Client: What stands out at this site on the DUF4240 domain-containing protein from unclassified Candidatus Omnitrophota?

Consultant: A phenylalanine on one of its helices, a ring against which several binder side chains gather.

Client: The target sequence is MTEKEFWVFLSKSLARGRIPQLSGYRNSDDKLVDAAGAYFGGHSVLFEGHENLAKDIIVEIGELISIPDVTLRAKEAILMILAHHPSKEALWALTKYNKNPDKGLEYTAHFALQECEWWNE

The starting 70-residue minibinder is LKSLREKHTPEELVSLASNDPGEFKKLLESVAEEAKKEDGVDYTDLEIINDISQYYMEDHAEKYGKPKYN

Here is the predicted structure of the unmutated complex.
């Protein structure tokens, strides 16, 4: 997937108002286990060369996760991309988001920041 | 958490978490018990999941390389 293909993918996902369940099994009995499964399965969003996305694009999608009208599933996809981009811009966006994450994405936001920190070591 | 990485592949762990969260929960409990015996530490589920994430990332970097920080 190229940078432009990613923007088309994200735009289509936002325009639909719903993103189909990607990977992962949901289980409401344990929120942490459920979030872990959704996060690990969400790695299917990652395309070849995702780590080479332009920093301007990283800043742009990092701003989208703070917008209330963006669906939680769209935010999950953005968090996955940010988590796997070795840039200060991605790290900053995730650090900021983790200060006040959306309800239902608290664990996802934590996992994304942890992975981004690993990439930025 | 050493025994976790010795007994399982990263792909196995991620697949279990994604496809069978009930069995994944049982695995977390088993890993916590073993780690207490081995390390003397009471690991939380979150700490074990974080290690699984790191294990997956390390395996990926070994196979495909870690991009340079920009």

Consultant: All structures and outcomes here come from computational comparisons of modelled interfaces, not from measurements. Each candidate is built on the parent, the best design so far.

Client: How does binding shift, if at all, with P21F/N50S?

Consultant: Downward, in the prediction. Binder Pro21 rests on target Tyr25 and Asn27, and binder Asn50 hydrogen-bonds to target His110. The candidate has no reliable pose, so I can't say what replaces those contacts.

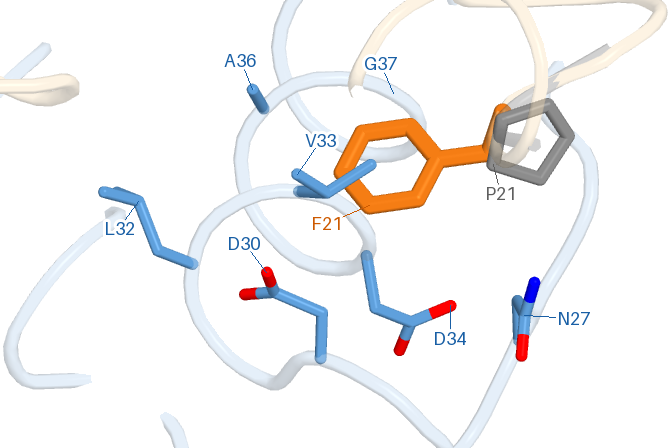
P21F overlaid on the parent's pose near target Asn27, Asp30 and Val33, with the old side chain gray, the new orange and target residues blue. The close-ups each come from a single predicted structure, whose polar contacts are dashed; the text counts only contacts that most of the models share.

Client: Where does P21F/N50Q stand relative to the parent?

Consultant: Predicted to be behind, again without a trustworthy pose. Glutamine keeps the amide but lengthens its reach. The shared phenylalanine is a suspect, though neither candidate isolates it.

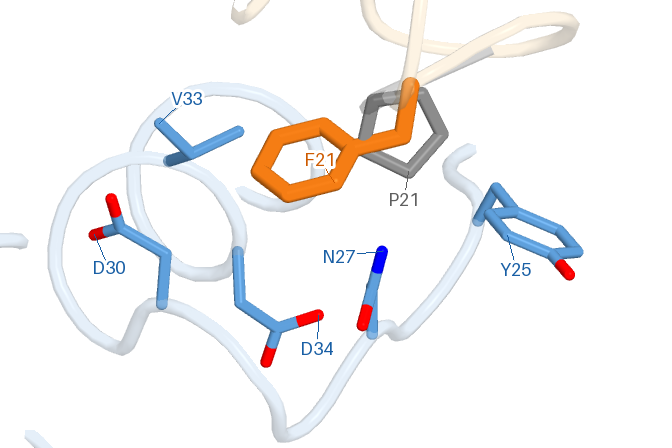
P21F overlaid on the parent's pose beside target Tyr25, Asn27 and Asp30.

Client: Before I order P21M/L28V/N50Y, does it hurt binding?

Consultant: Yes, predicted binding suffers. The binder shifts: its Met21 lies against target Gly37, its Val28 makes no stable contact, and its Tyr50 only grazes target Phe111. The hydrogen bond to target His110 goes, as does binder Lys25's salt bridge with target Asp30, probably outweighing new packing elsewhere.

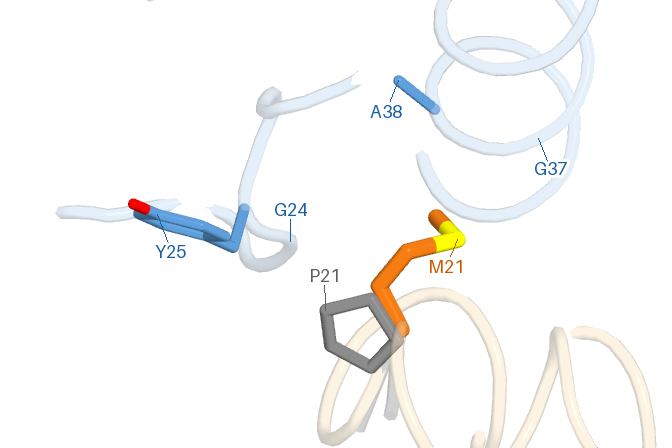
P21M near target Tyr25 and Gly37, with the old binder overlaid on the new pose.

Client: Is S53L/M57R an upgrade or a downgrade?

Consultant: A predicted upgrade, and the new parent. Both mutations sit on the binder's fourth helix. Its Ser53 touches only target Phe40, whereas leucine also reaches target Tyr39 and Phe111, a greasy side chain among aromatic rings. Binder Arg57 keeps methionine's packing on target Glu115 and Trp118 and adds a salt bridge to that glutamate. Either mutation, or both, could be responsible.

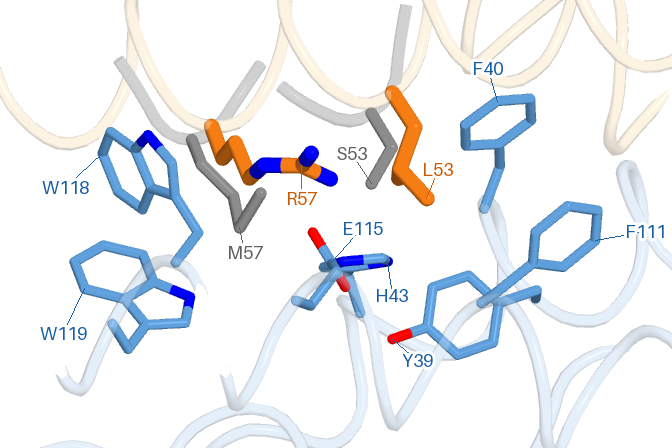
S53L and M57R among target Tyr39, Phe40, Phe111, Glu115 and Trp118.

Client: Which way does L53Y/N70R move binding?

Consultant: The model has it falling. Binder Tyr53 keeps leucine's aromatic neighbours and hydrogen-bonds to target Ala36's backbone, but binder Arg57 loses its salt bridge, perhaps displaced by the extra bulk. In the binder's tail, Arg70 lacks asparagine's backbone hydrogen bond to target Lys55.

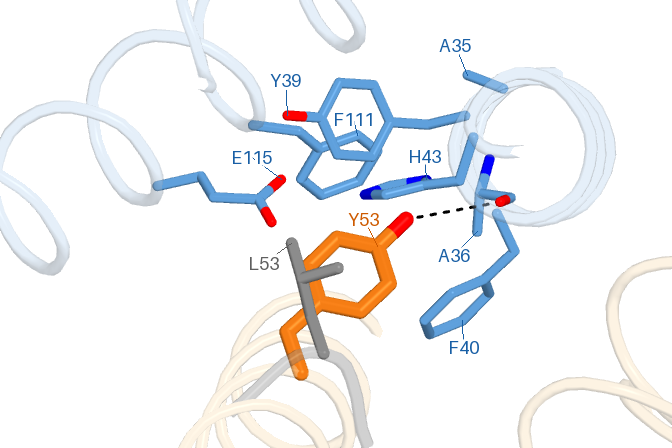
L53Y beside target Ala36, Tyr39, Phe40 and Phe111.

Client: How does A17V/F24Y/N50T compare with the parent?

Consultant: It trails in the prediction. Binder Val17 extends alanine's contact with target Phe40 to Ala36 and Gly37, binder Tyr24 settles on target Val33, and binder Thr50, like asparagine in this parent, only brushes the target. Binder Lys25 leaves target Val33. Crowding is possible, but the contacts give no clear cause.

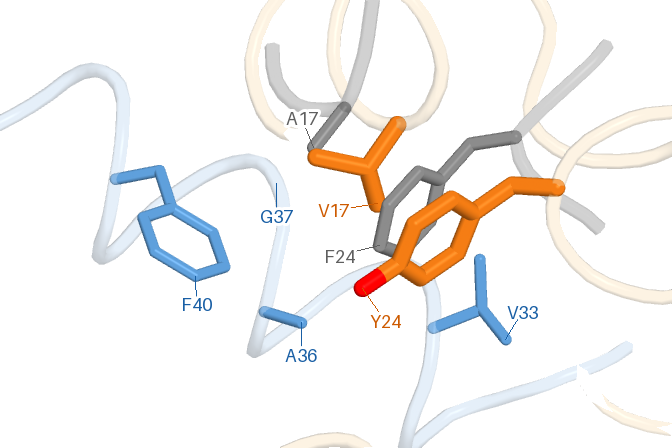
A17V and F24Y facing target Val33, Ala36, Gly37 and Phe40.

Client: Would ordering L53G/R57L/P67K cost me binding?

Consultant: Yes, that is the expectation. Without a side chain, binder Gly53 hardly meets the target's aromatic cluster, and glycine tends to loosen helices. Binder Leu57 packs on target Trp118 and Trp119 but cannot pair charges with Glu115. Binder Lys67 gives up proline's contacts with target Glu51 and Trp119. Each loss could contribute.

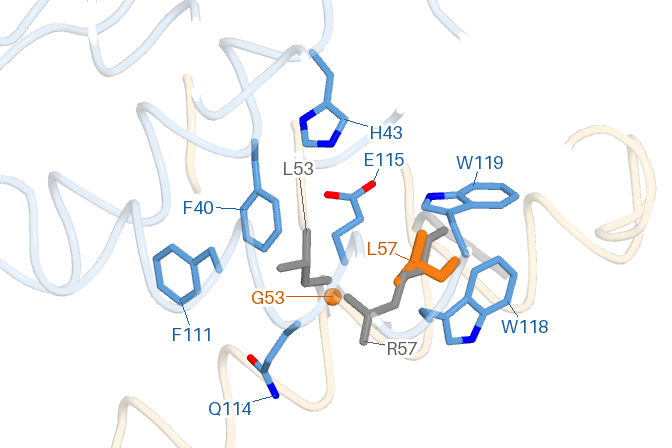
L53G and R57L near target Phe40, Phe111, Glu115 and Trp118.

Client: Is A17G/D45F a step up or down?

Consultant: Up, by prediction, so it becomes the parent. Binder Asp45 sits near target Asp30, negative against negative; phenylalanine removes that repulsion while only skimming the surface. Binder Gly17 touches target Phe40 less than alanine does, but binder Ser18 and Phe24 now pack on that ring. Charge relief and a closer fit are both plausible.

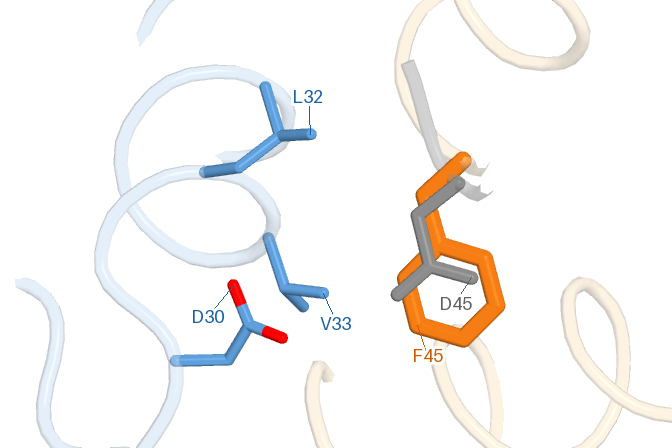
D45F beside target Asp30, Leu32 and Val33.

Client: How does binding shift with V14I/S18A/H60Y?

Consultant: Upward in the model, and all three mutations carry forward. On the binder's second helix, Ile14 and Ala18 keep their predecessors' contact with target Phe40, offering it more nonpolar surface. Binder Tyr60 packs against target Trp119, which histidine only grazes, and binder Leu53 now reaches target Glu115. Better coverage of the rings may explain the joint gain.

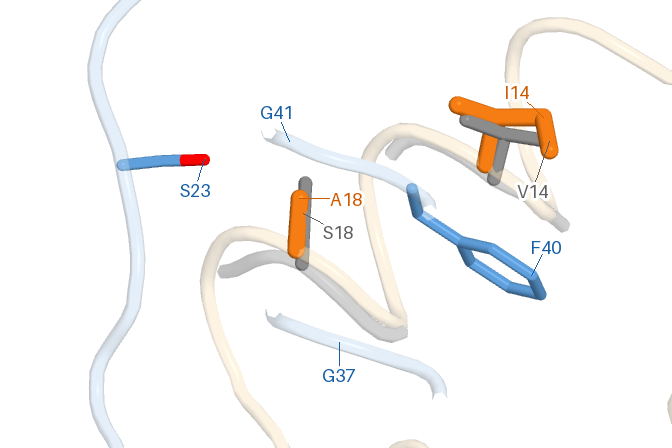
V14I and S18A around target Gly37, Phe40 and Gly41.

Client: Where does N19Y/L46Y/R57H stand against that parent?

Consultant: Far behind, as predicted binding goes. Binder His57 swaps the salt bridge with target Glu115 for a hydrogen bond, which may be costly. Yet binder Tyr46 keeps leucine's packing on target Leu32 and Phe111 and adds a hydrogen bond to His110, while binder position 19 stays peripheral. The contacts don't fully explain so large a drop.

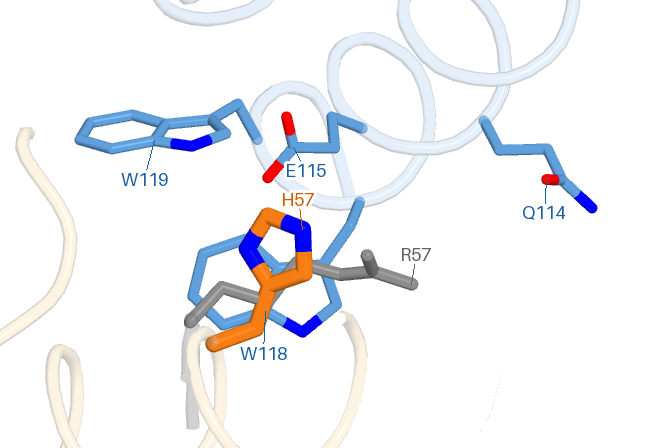
R57H beside target Glu115, Trp118 and Trp119.

Client: If I order N50S/E58Y, does binding suffer?

Consultant: Yes, according to the model. Binder Ser50 keeps the hydrogen bond asparagine now makes to target Gln114, but is too short to match its packing. Binder Tyr58 leans more fully on target Trp118 than glutamate does, while neighbouring binder Arg57 loses packing on target Glu115 and Trp119. The new contact may come at a neighbour's expense.

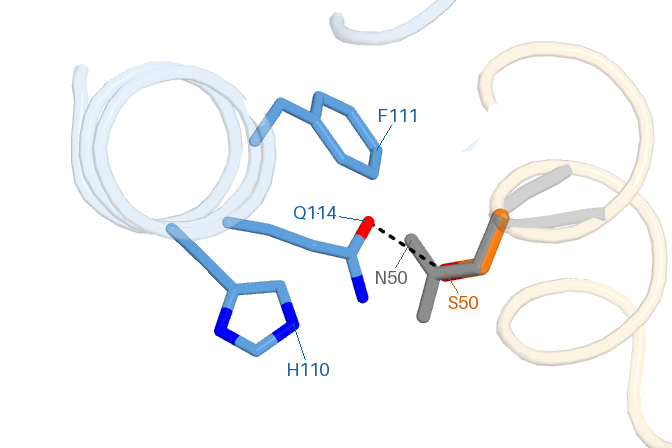
N50S near target His110, Phe111 and Gln114.

Client: Upgrade or downgrade for K25V/R57P/K66N?

Consultant: A large predicted downgrade, with no dependable pose. In the parent, binder Lys25 lies against target Asp30 and Val33, binder Arg57 pairs with target Glu115, and binder Lys66 hydrogen-bonds to target Trp118's backbone. All three are replaced, and proline, lacking a backbone NH, may also disrupt the fourth helix.

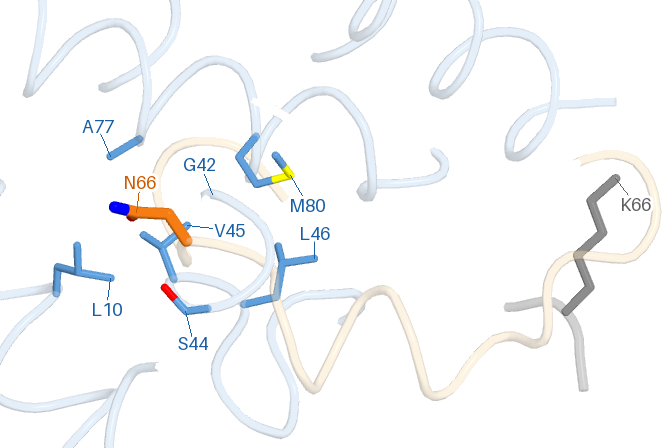
K66N overlaid on the parent's pose, with target Gly42, Ser44, Val45 and Leu46 drawn.

Client: What happens to binding with A18L/P21V?

Consultant: It is predicted to drop. Binder Leu18 leaves target Phe40 for Gly41 and makes a backbone hydrogen bond to target Arg26, where binder Val21 also settles instead of on target Tyr25. Binder Ile49 and Ile52 lose target Phe40 too, suggesting that bulk here pries the binder off the ring.

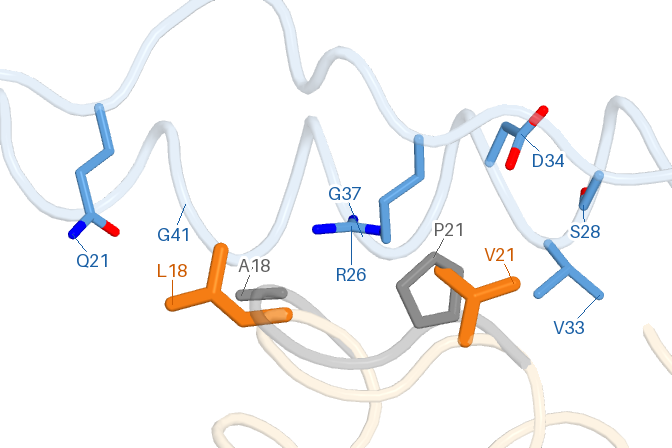
A18L and P21V near target Arg26, Gly37 and Gly41.

Client: Where does R57Y/Y69F/N70F rank?

Consultant: Far behind the parent in the prediction. Binder Tyr57 hydrogen-bonds to target Trp118's backbone but abandons target Glu115, as does binder Leu53. In the tail, binder Phe69 keeps target Pro86 but trades Ser87 and Lys88 for Asn120, while binder Phe70 retains the backbone bond to target Lys55. The lost salt bridge is a likely contributor, though not isolated.

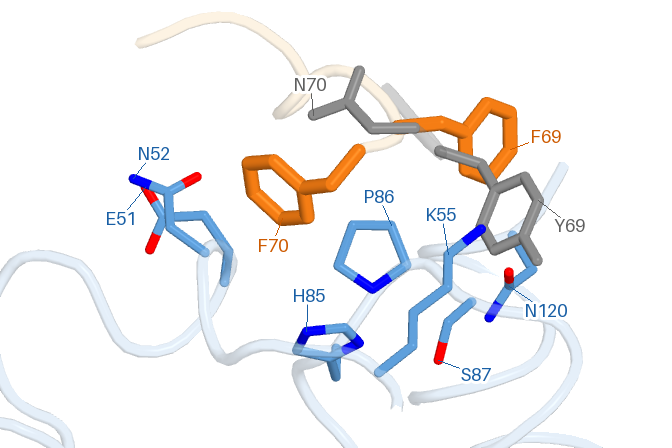
Y69F and N70F near target Lys55, Pro86, Ser87 and Asn120.

Client: Before K66V/Y69Q goes on the order sheet, does it hurt?

Consultant: Yes, modelled binding weakens. Binder Val66 still touches target Trp119 but loses lysine's packing and hydrogen bond at Trp118. Binder Gln69 gains a hydrogen bond to target Asn120's backbone but gives up tyrosine's contacts with target Ser87 and Lys88. The tail seems to benefit from long or broad side chains here.

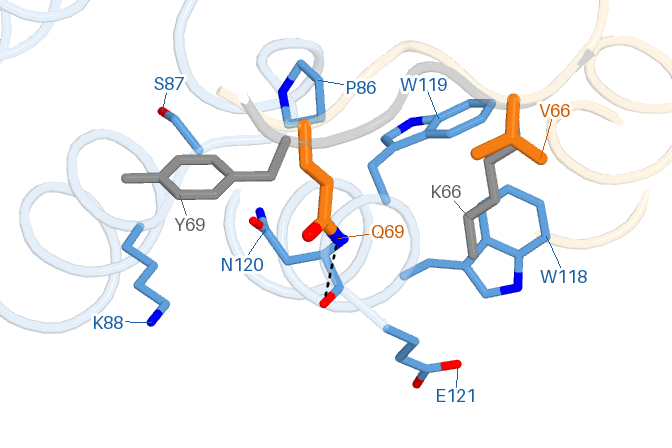
K66V and Y69Q among target Pro86, Trp118, Trp119 and Asn120.

Client: Is N19S/F45W an upgrade or a downgrade?

Consultant: A steep downgrade, as computed. Binder Ser19 loses asparagine's faint contacts. Binder Trp45 packs on target Val33, which phenylalanine merely skims, but binder Ile52 loses target Phe40 and binder Leu53 loses target Glu115. The larger ring may nudge the fourth helix out of place.

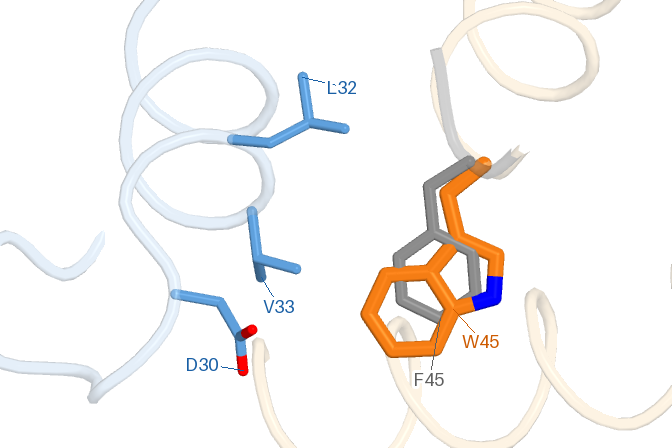
F45W beside target Asp30, Leu32 and Val33.

Client: How does L46S/I52H shift binding?

Consultant: Sharply downward, in the model. Binder Leu46 packs on target Leu32 and Phe111, and binder Ile52 on target Phe40; their more polar replacements hardly make contact. Binder Ala18 and Ile49 also lose target Phe40, and gains elsewhere apparently don't compensate for the lost hydrophobic packing.

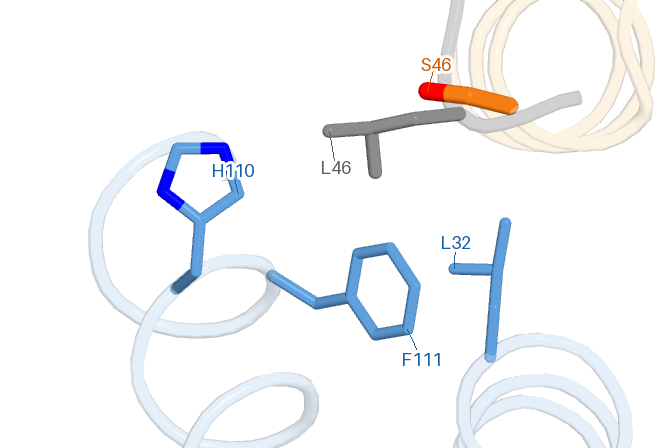
L46S near target Leu32, His110 and Phe111.

Client: Which design is best overall?

Consultant: The one carrying V14I/A17G/S18A/D45F/S53L/M57R/H60Y. Its predicted binding is far better than the start's, and its interface is confidently modelled.

Its sequence is LKSLREKHTPEELISLGANDPGEFKKLLESVAEEAKKEDGVDYTFLEIINDILQYYREDYAEKYGKPKYN

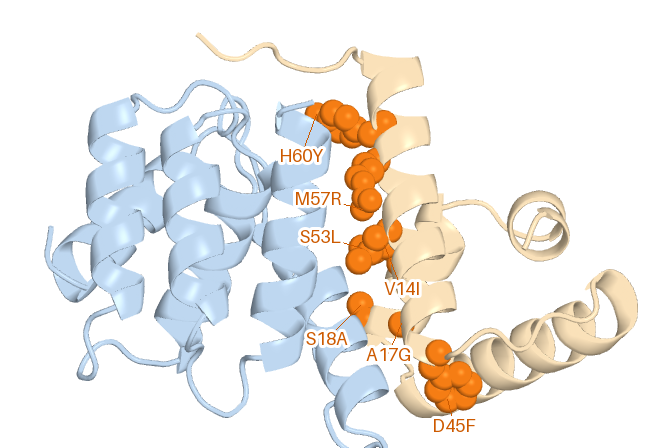
The final complex, target pale blue and binder pale orange, with side chains that differ from the start as orange spheres.

Client: What does this target want from a binder?

Consultant: The predictions favor a hydrophobic collar around target Phe40, made from binder Ile14, Ala18, Phe24, Ile49, Ile52 and Leu53, with small residues at binder positions 17 and 18. Binder Leu46 covers target Leu32 and Phe111, and binder Asn50 offers an amide to target Gln114. Binder Arg57 supplies a positive charge for target Glu115 and, with binder Tyr60 and Lys66, covers the target's Trp118 and Trp119 pair. Binder Pro21, Pro67 and Tyr69 rest on target loops.

They disfavor an acid or a tryptophan at binder position 45, polar replacements at 46 and 52, glycine or tyrosine at 53, and giving up arginine at 57. Since mutations come in groups, these preferences remain inferences.